User: How can a small helical binder grip a patch of beta strands and loops where greasy and charged side chains lie together? The target is a PLAT domain-containing protein from Strongyloidea.

Target sequence: MTATAPSTSEDGTVTASNTTYSIAVRTSAVENAETAAFVFVQLIDEAGNKTDRMKLKCSLTHRKKYQRGHSDLFLLVDQPYLGRLKQIEVMHVVKDTADEAHHAWHCHSIMVLEHENFLLYRFPCGQWIGNADSVGISNLE

Starting binder: RDGDAAKLRSSVEEKNEKLARLFLKLREVLKSKNSEEKQKRIQELVDQIQAELDELDEEFEREEKRR

Backbone model:
């Protein structure tokens, strides 16, 4: 098994090609957990490689995103293939600072499925994320 | 080092594989032409995926409470 781990072939190396990530974002059911703001994510692998920061636009499950107790599913196609994910960085940006400058979103958890190797990652959040805040959430095995 | 994912609990591996198959099917459906049939298929797969995620969350909560 001492074959090299080349980054140029389609033999399944971690740096070889693009992949798709499926993301399930669960908003907590606690009072005032919901948000109408923008949510961005950035996936980070064990070596520190990162995707671009990506806005979660079209929920496949719900027309209105991030409502209490809801899970919103997103597909992020054509992403750079990373190694094993270590962390997801989540940024919450209020659309209109005059109306929602102090609004916070309570994210329960995020699950990420990497499609080339079918690896599922769990990111238990359980915290409030304020306006223009960015929170790094570590993978729970 | 690379053995830790392959050494995960057998039950977890089965659920991950089933979940991966559902997302793979969803990915395939998304490649097809836009239509009412496509949207219905997407919803069916999303419902199944949500059910699997809910089961995983329930198992985790039972494990945390068990002594």

Expert: It has to shield nonpolar surface from water without crowding it or burying charges that lack a partner. The structures and binding effects described here, however plausible, are computed rather than measured. The starting binder has no reliably predicted position on the target. It is the first template, meaning the best design so far, from which each variant is made and against which it is judged. All mutations are in the binder.

User: How would binding shift with A20L, in helix 1?

Expert: A20 has no assignable contacts yet. Predicted binding weakens. The leucine variant also finds no settled position, so contacts cannot explain the loss. Alanine stays.

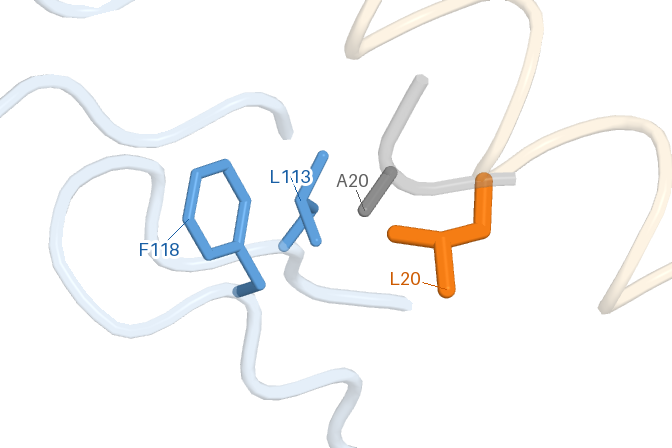
A20L is shown with the old side chain in gray, the new one in orange, and target L113 and F118 in blue. In every panel, a dashed line is a polar contact in that particular model; the text counts only contacts that most of the models share.

User: Should D57A+F60Y, in helix 2, go into affinity maturation?

Expert: Neither original residue can be placed against the target. The pair is optional, as predicted binding seems unaffected. Docking remains uncertain, and the template stands.

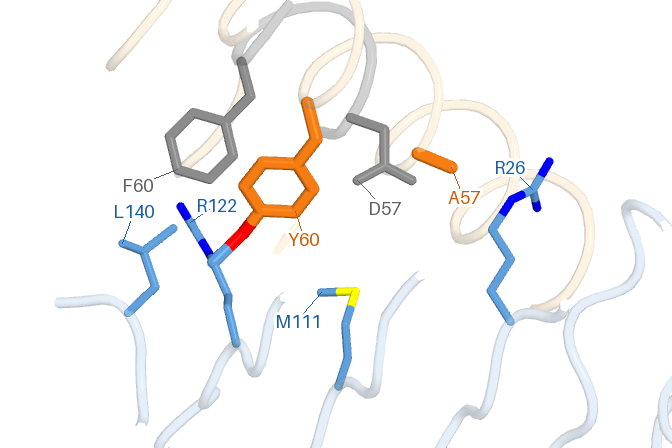
D57A+F60Y is shown with target R26, M111, R122 and L140.

User: Is D57V a gain or a loss?

Expert: D57 still has no known partner. The prediction is a wash. Trading its charge for a branched nonpolar side chain leaves the binder unplaced, and valine is not adopted.

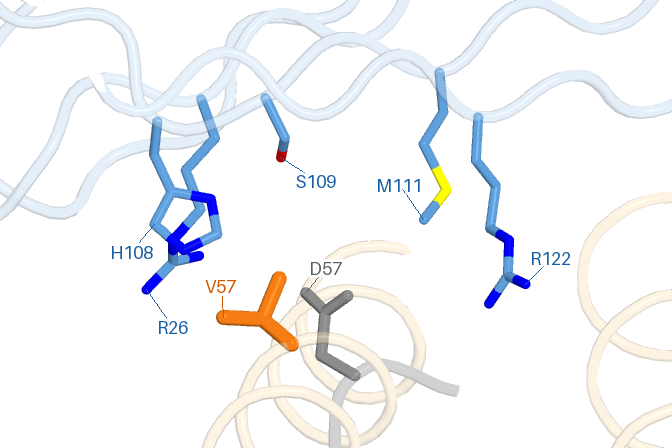
D57V is shown with target R26, H108, S109, M111 and R122.

User: What would N16R+E17N+F23I do to binding?

Expert: These helix 1 residues have no dependable contacts in the template. Binding is predicted to strengthen, and this variant becomes the template. The binder now has a defined position: its R16 rests against target L120, and its I23 against target S22 and L73, while N17 makes no lasting contact. Isoleucine may fit the strand surface better than a broad ring, but no mutation can take the credit alone.

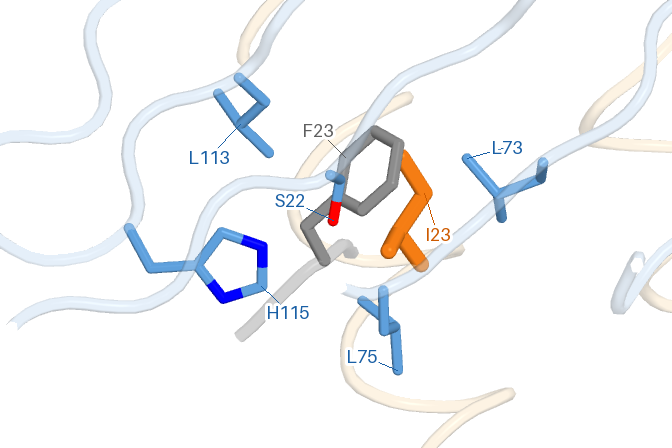
F23I is shown with target S22, L73, L75, L113 and H115.

User: Does R27S+V46H+E64F belong in the maturation round?

Expert: Binder R27, in helix 1, touches target L75. In helix 2, V46 meets target T61, and E64 forms a salt bridge with target R122. No, the set seems to undermine modelled binding and is dropped. The binder loses its defined position. Shortening one side chain, making another polar and removing a charge pair could each contribute.

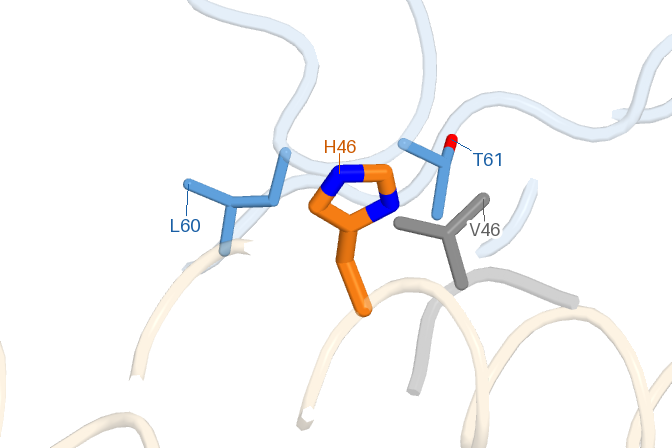
V46H is shown with target L60 and T61.

User: Would you call L24F+L26N+F60H a gain or a loss?

Expert: Binder L24, L26 and F60 lie against target F118, L60 and R122, respectively. It is a large predicted loss, so the template stays. No reliable docking survives. Two nonpolar contacts turn polar while a third grows bulkier, which plausibly spoils the fit, though the effects cannot be separated.

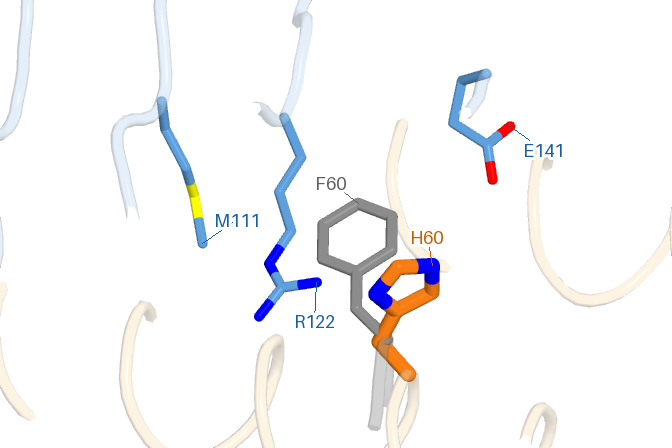
F60H, with the variant laid onto the earlier design's pose, is shown with target M111, R122 and E141.

User: How would binding respond to Q50K?

Expert: Binder Q50, in helix 2, only grazes target T61, H62 and S71. Binding is expected to strengthen, and K50 joins the template. The lysine settles against target loop residues T61 and H62, perhaps because its longer, flexible chain reaches a surface that glutamine only skims.

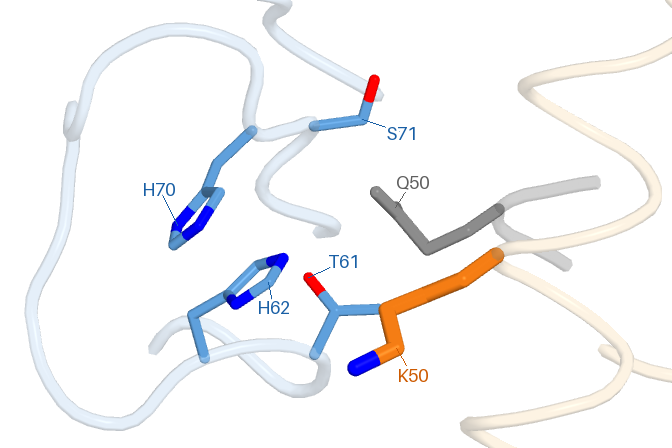
Q50K is shown with target T61, H62, H70 and S71.

User: Should A20V+L26R be carried forward?

Expert: Binder A20 now sits against target L113, and binder L26 against target L60. No, predicted binding falls sharply, and the binder can no longer be placed with confidence. Valine may crowd a close approach, or arginine may put a charge against the target's leucine. Both ideas agree with the earlier variants at these positions, but neither is isolated here.

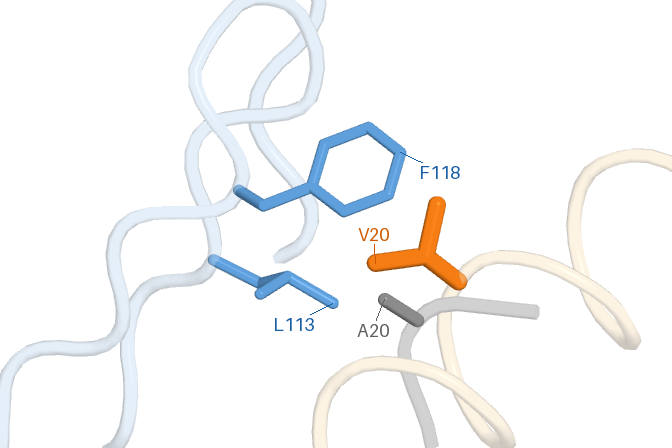
A20V is shown with target L113 and F118.

User: Is R27Y a gain or a loss, in your view?

Expert: Binder R27 touches target T20 and L75 and hydrogen-bonds to the threonine. The prediction is a gain, and Y27 is kept. Tyrosine touches both residues and also reaches target V77 and H115, so its ring probably covers this partly nonpolar patch better. Elsewhere, binder R16 gains a hydrogen bond to the backbone of target L120, and binder R21 meets target F118.

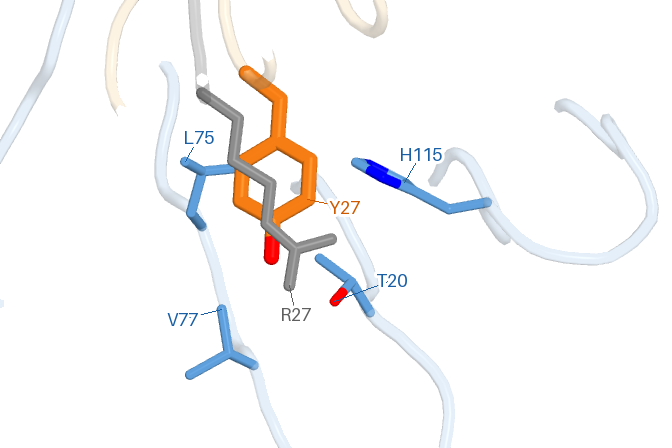
R27Y is shown with target T20, L75, V77 and H115.

User: How would binding shift if the binder took on V46I?

Expert: V46 rests on target T61. Modelled binding weakens, so valine stays. Isoleucine still touches that threonine, but binder L30 loses target L60, and binder L53 loses target M111. One extra carbon may nudge the helices enough to cost contacts elsewhere.

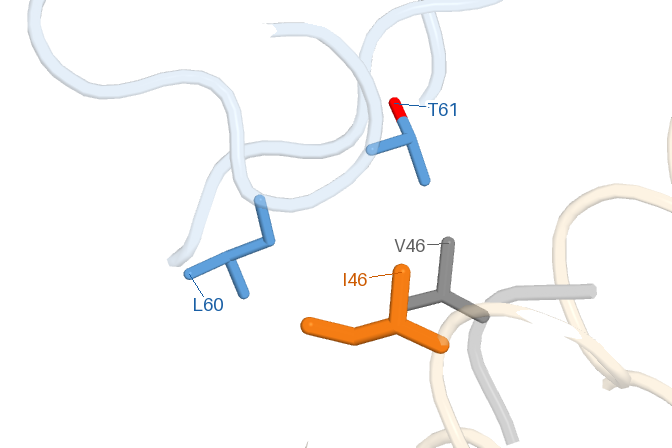
V46I is shown with target L60 and T61.

User: Should F60Y by itself go into the maturation round?

Expert: Binder F60 touches target M111 and R122. Yes, it seems to boost predicted binding and enters the template. Tyrosine keeps only the R122 contact. Meanwhile, binder L19 replaces binder L53 against target M111, and binder K50 hydrogen-bonds to the backbone of target T61. The benefit may come from this resettling, since the added hydroxyl has no evident hydrogen-bond partner. Its earlier neutral showing alongside D57A may reflect a binder that had no defined position yet.

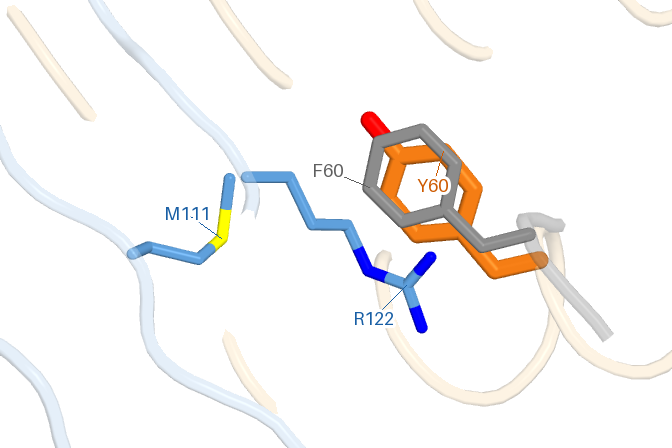
F60Y is shown with target M111 and R122.

User: Does G3A count as a gain or a loss?

Expert: G3, near the start of helix 1, has no persistent target contact. Seemingly neither, by the prediction. Alanine makes no contact either, which probably explains the indifference, and glycine remains.

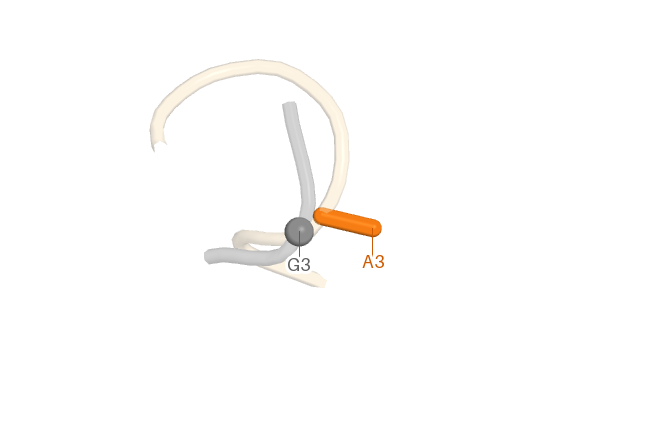
G3A is shown with no target residue close enough to be drawn.

User: What happens to binding with L24I?

Expert: Binder L24, in helix 1, nestles against target L113, H115 and F118. Binding is not expected to shift, and leucine stays. Isoleucine meets the same residues, suggesting that this patch accepts either shape of a medium-sized aliphatic side chain.

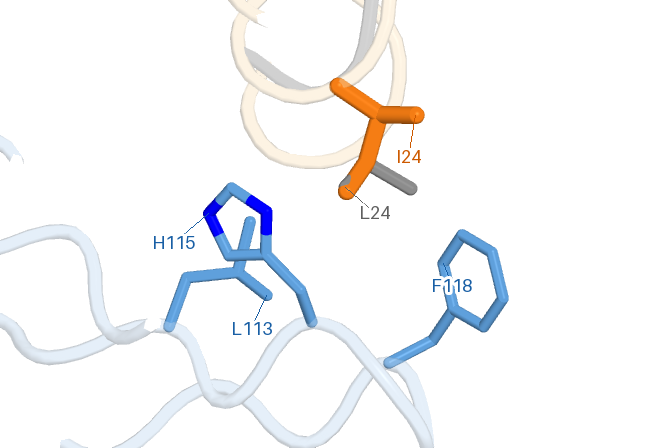
L24I is shown with target L113, H115 and F118.

User: Is D54S worth including?

Expert: Binder D54, in helix 2, forms a salt bridge with target R26. It is optional, since computed binding seems unaffected, and the template keeps aspartate. Serine loses the bridge and gains no steady contact. The charge pair may be worth little because water competes for both partners.

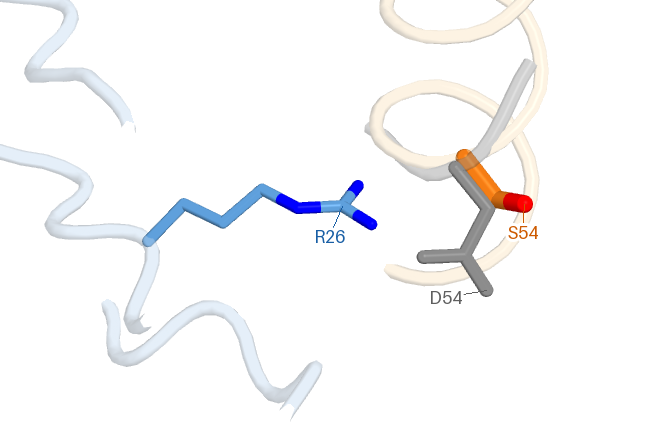
D54S is shown with target R26.

User: Would L24N+Y60W be a gain or a loss?

Expert: Binder L24 touches target L113, H115 and F118, while binder Y60 touches target R122. The predicted loss is large, and the pair is discarded. Asparagine hydrogen-bonds to target H115 and still meets F118, but loses L113. Tryptophan stays on target R122. The new hydrogen bond may not repay the lost hydrophobic packing, although the larger ring could also be responsible.

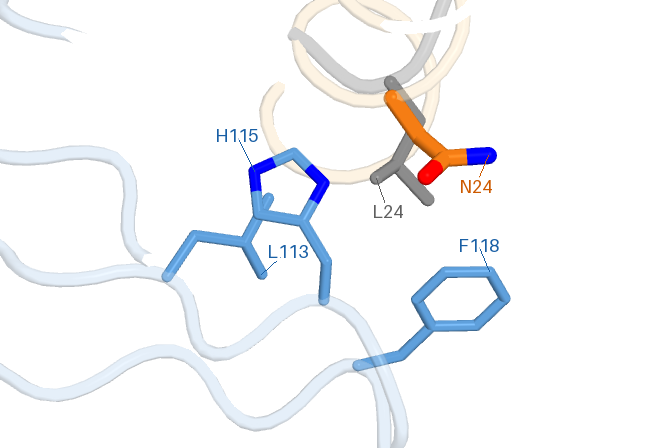
L24N is shown with target L113, H115 and F118.

User: How would D57A+R66L change binding?

Expert: Both sit in helix 2, where D57 lies against target R26 and forms a salt bridge with it, while R66 has no stable target contact. Binding is predicted to strengthen, and both mutations are kept. Alanine still touches target R26 without the charge pair, and L66 makes no lasting contact. The contacts do not explain the gain. Alanine favors helices more than aspartate does, which might help, but neither mutation is tested alone.

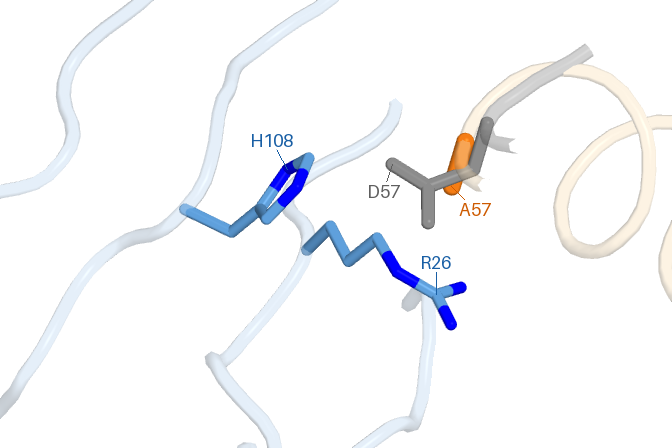
D57A is shown with target R26 and H108.

User: Which design comes out best overall?

Expert: The one carrying N16R+E17N+F23I+R27Y+Q50K+D57A+F60Y+R66L. Its predicted binding is far better than the starting binder's, and its interface is modelled with confidence.

Final binder: RDGDAAKLRSSVEEKRNKLARLILKLYEVLKSKNSEEKQKRIQELVDQIKAELDELAEEYEREEKLR

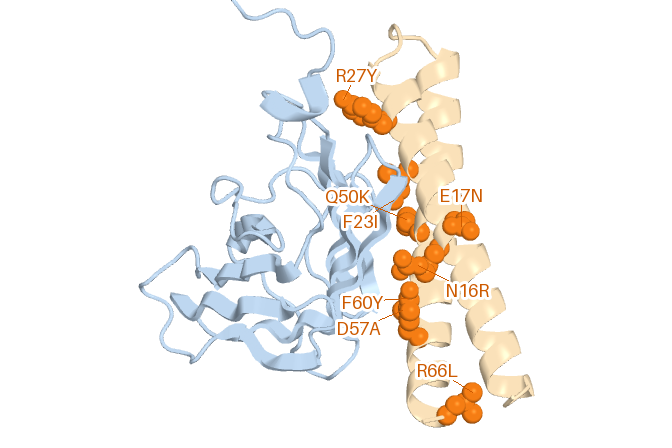
The whole final complex is shown with the target in pale blue, the binder in pale orange, and side chains that differ from the start as orange spheres.

User: What does this target want from a binder?

Expert: The predictions favor a nonpolar face on helix 1, where L19, A20, I23 and L24 together cover target L73, M111, L113 and F118. They point to a small residue at binder position 20, isoleucine at 23 (though it arrived with other mutations), and leucine or isoleucine at 24. Tyrosine at 27 extends the coverage to target L75, V77 and H115, and in the final model it hydrogen-bonds to target T20. Binder R16 adds polar anchors, a hydrogen bond to the backbone of target L120 and a salt bridge with target E141.

On helix 2, they favor valine at 46 and lysine at 50 against the target's T61 loop, tyrosine at 60 against target R122, and, less certainly, alanine at 57 beside target R26. Binder I49, L53 and L56 supply further nonpolar packing on the strands, while binder E61 hydrogen-bonds to target H108. Either salt bridge to target R26 appears dispensable, though removing both is untested.

The predictions argue against extra bulk at binder positions 20 and 46. They also caution against polar replacements for binder L24 and L26, although that evidence comes only from combined mutations.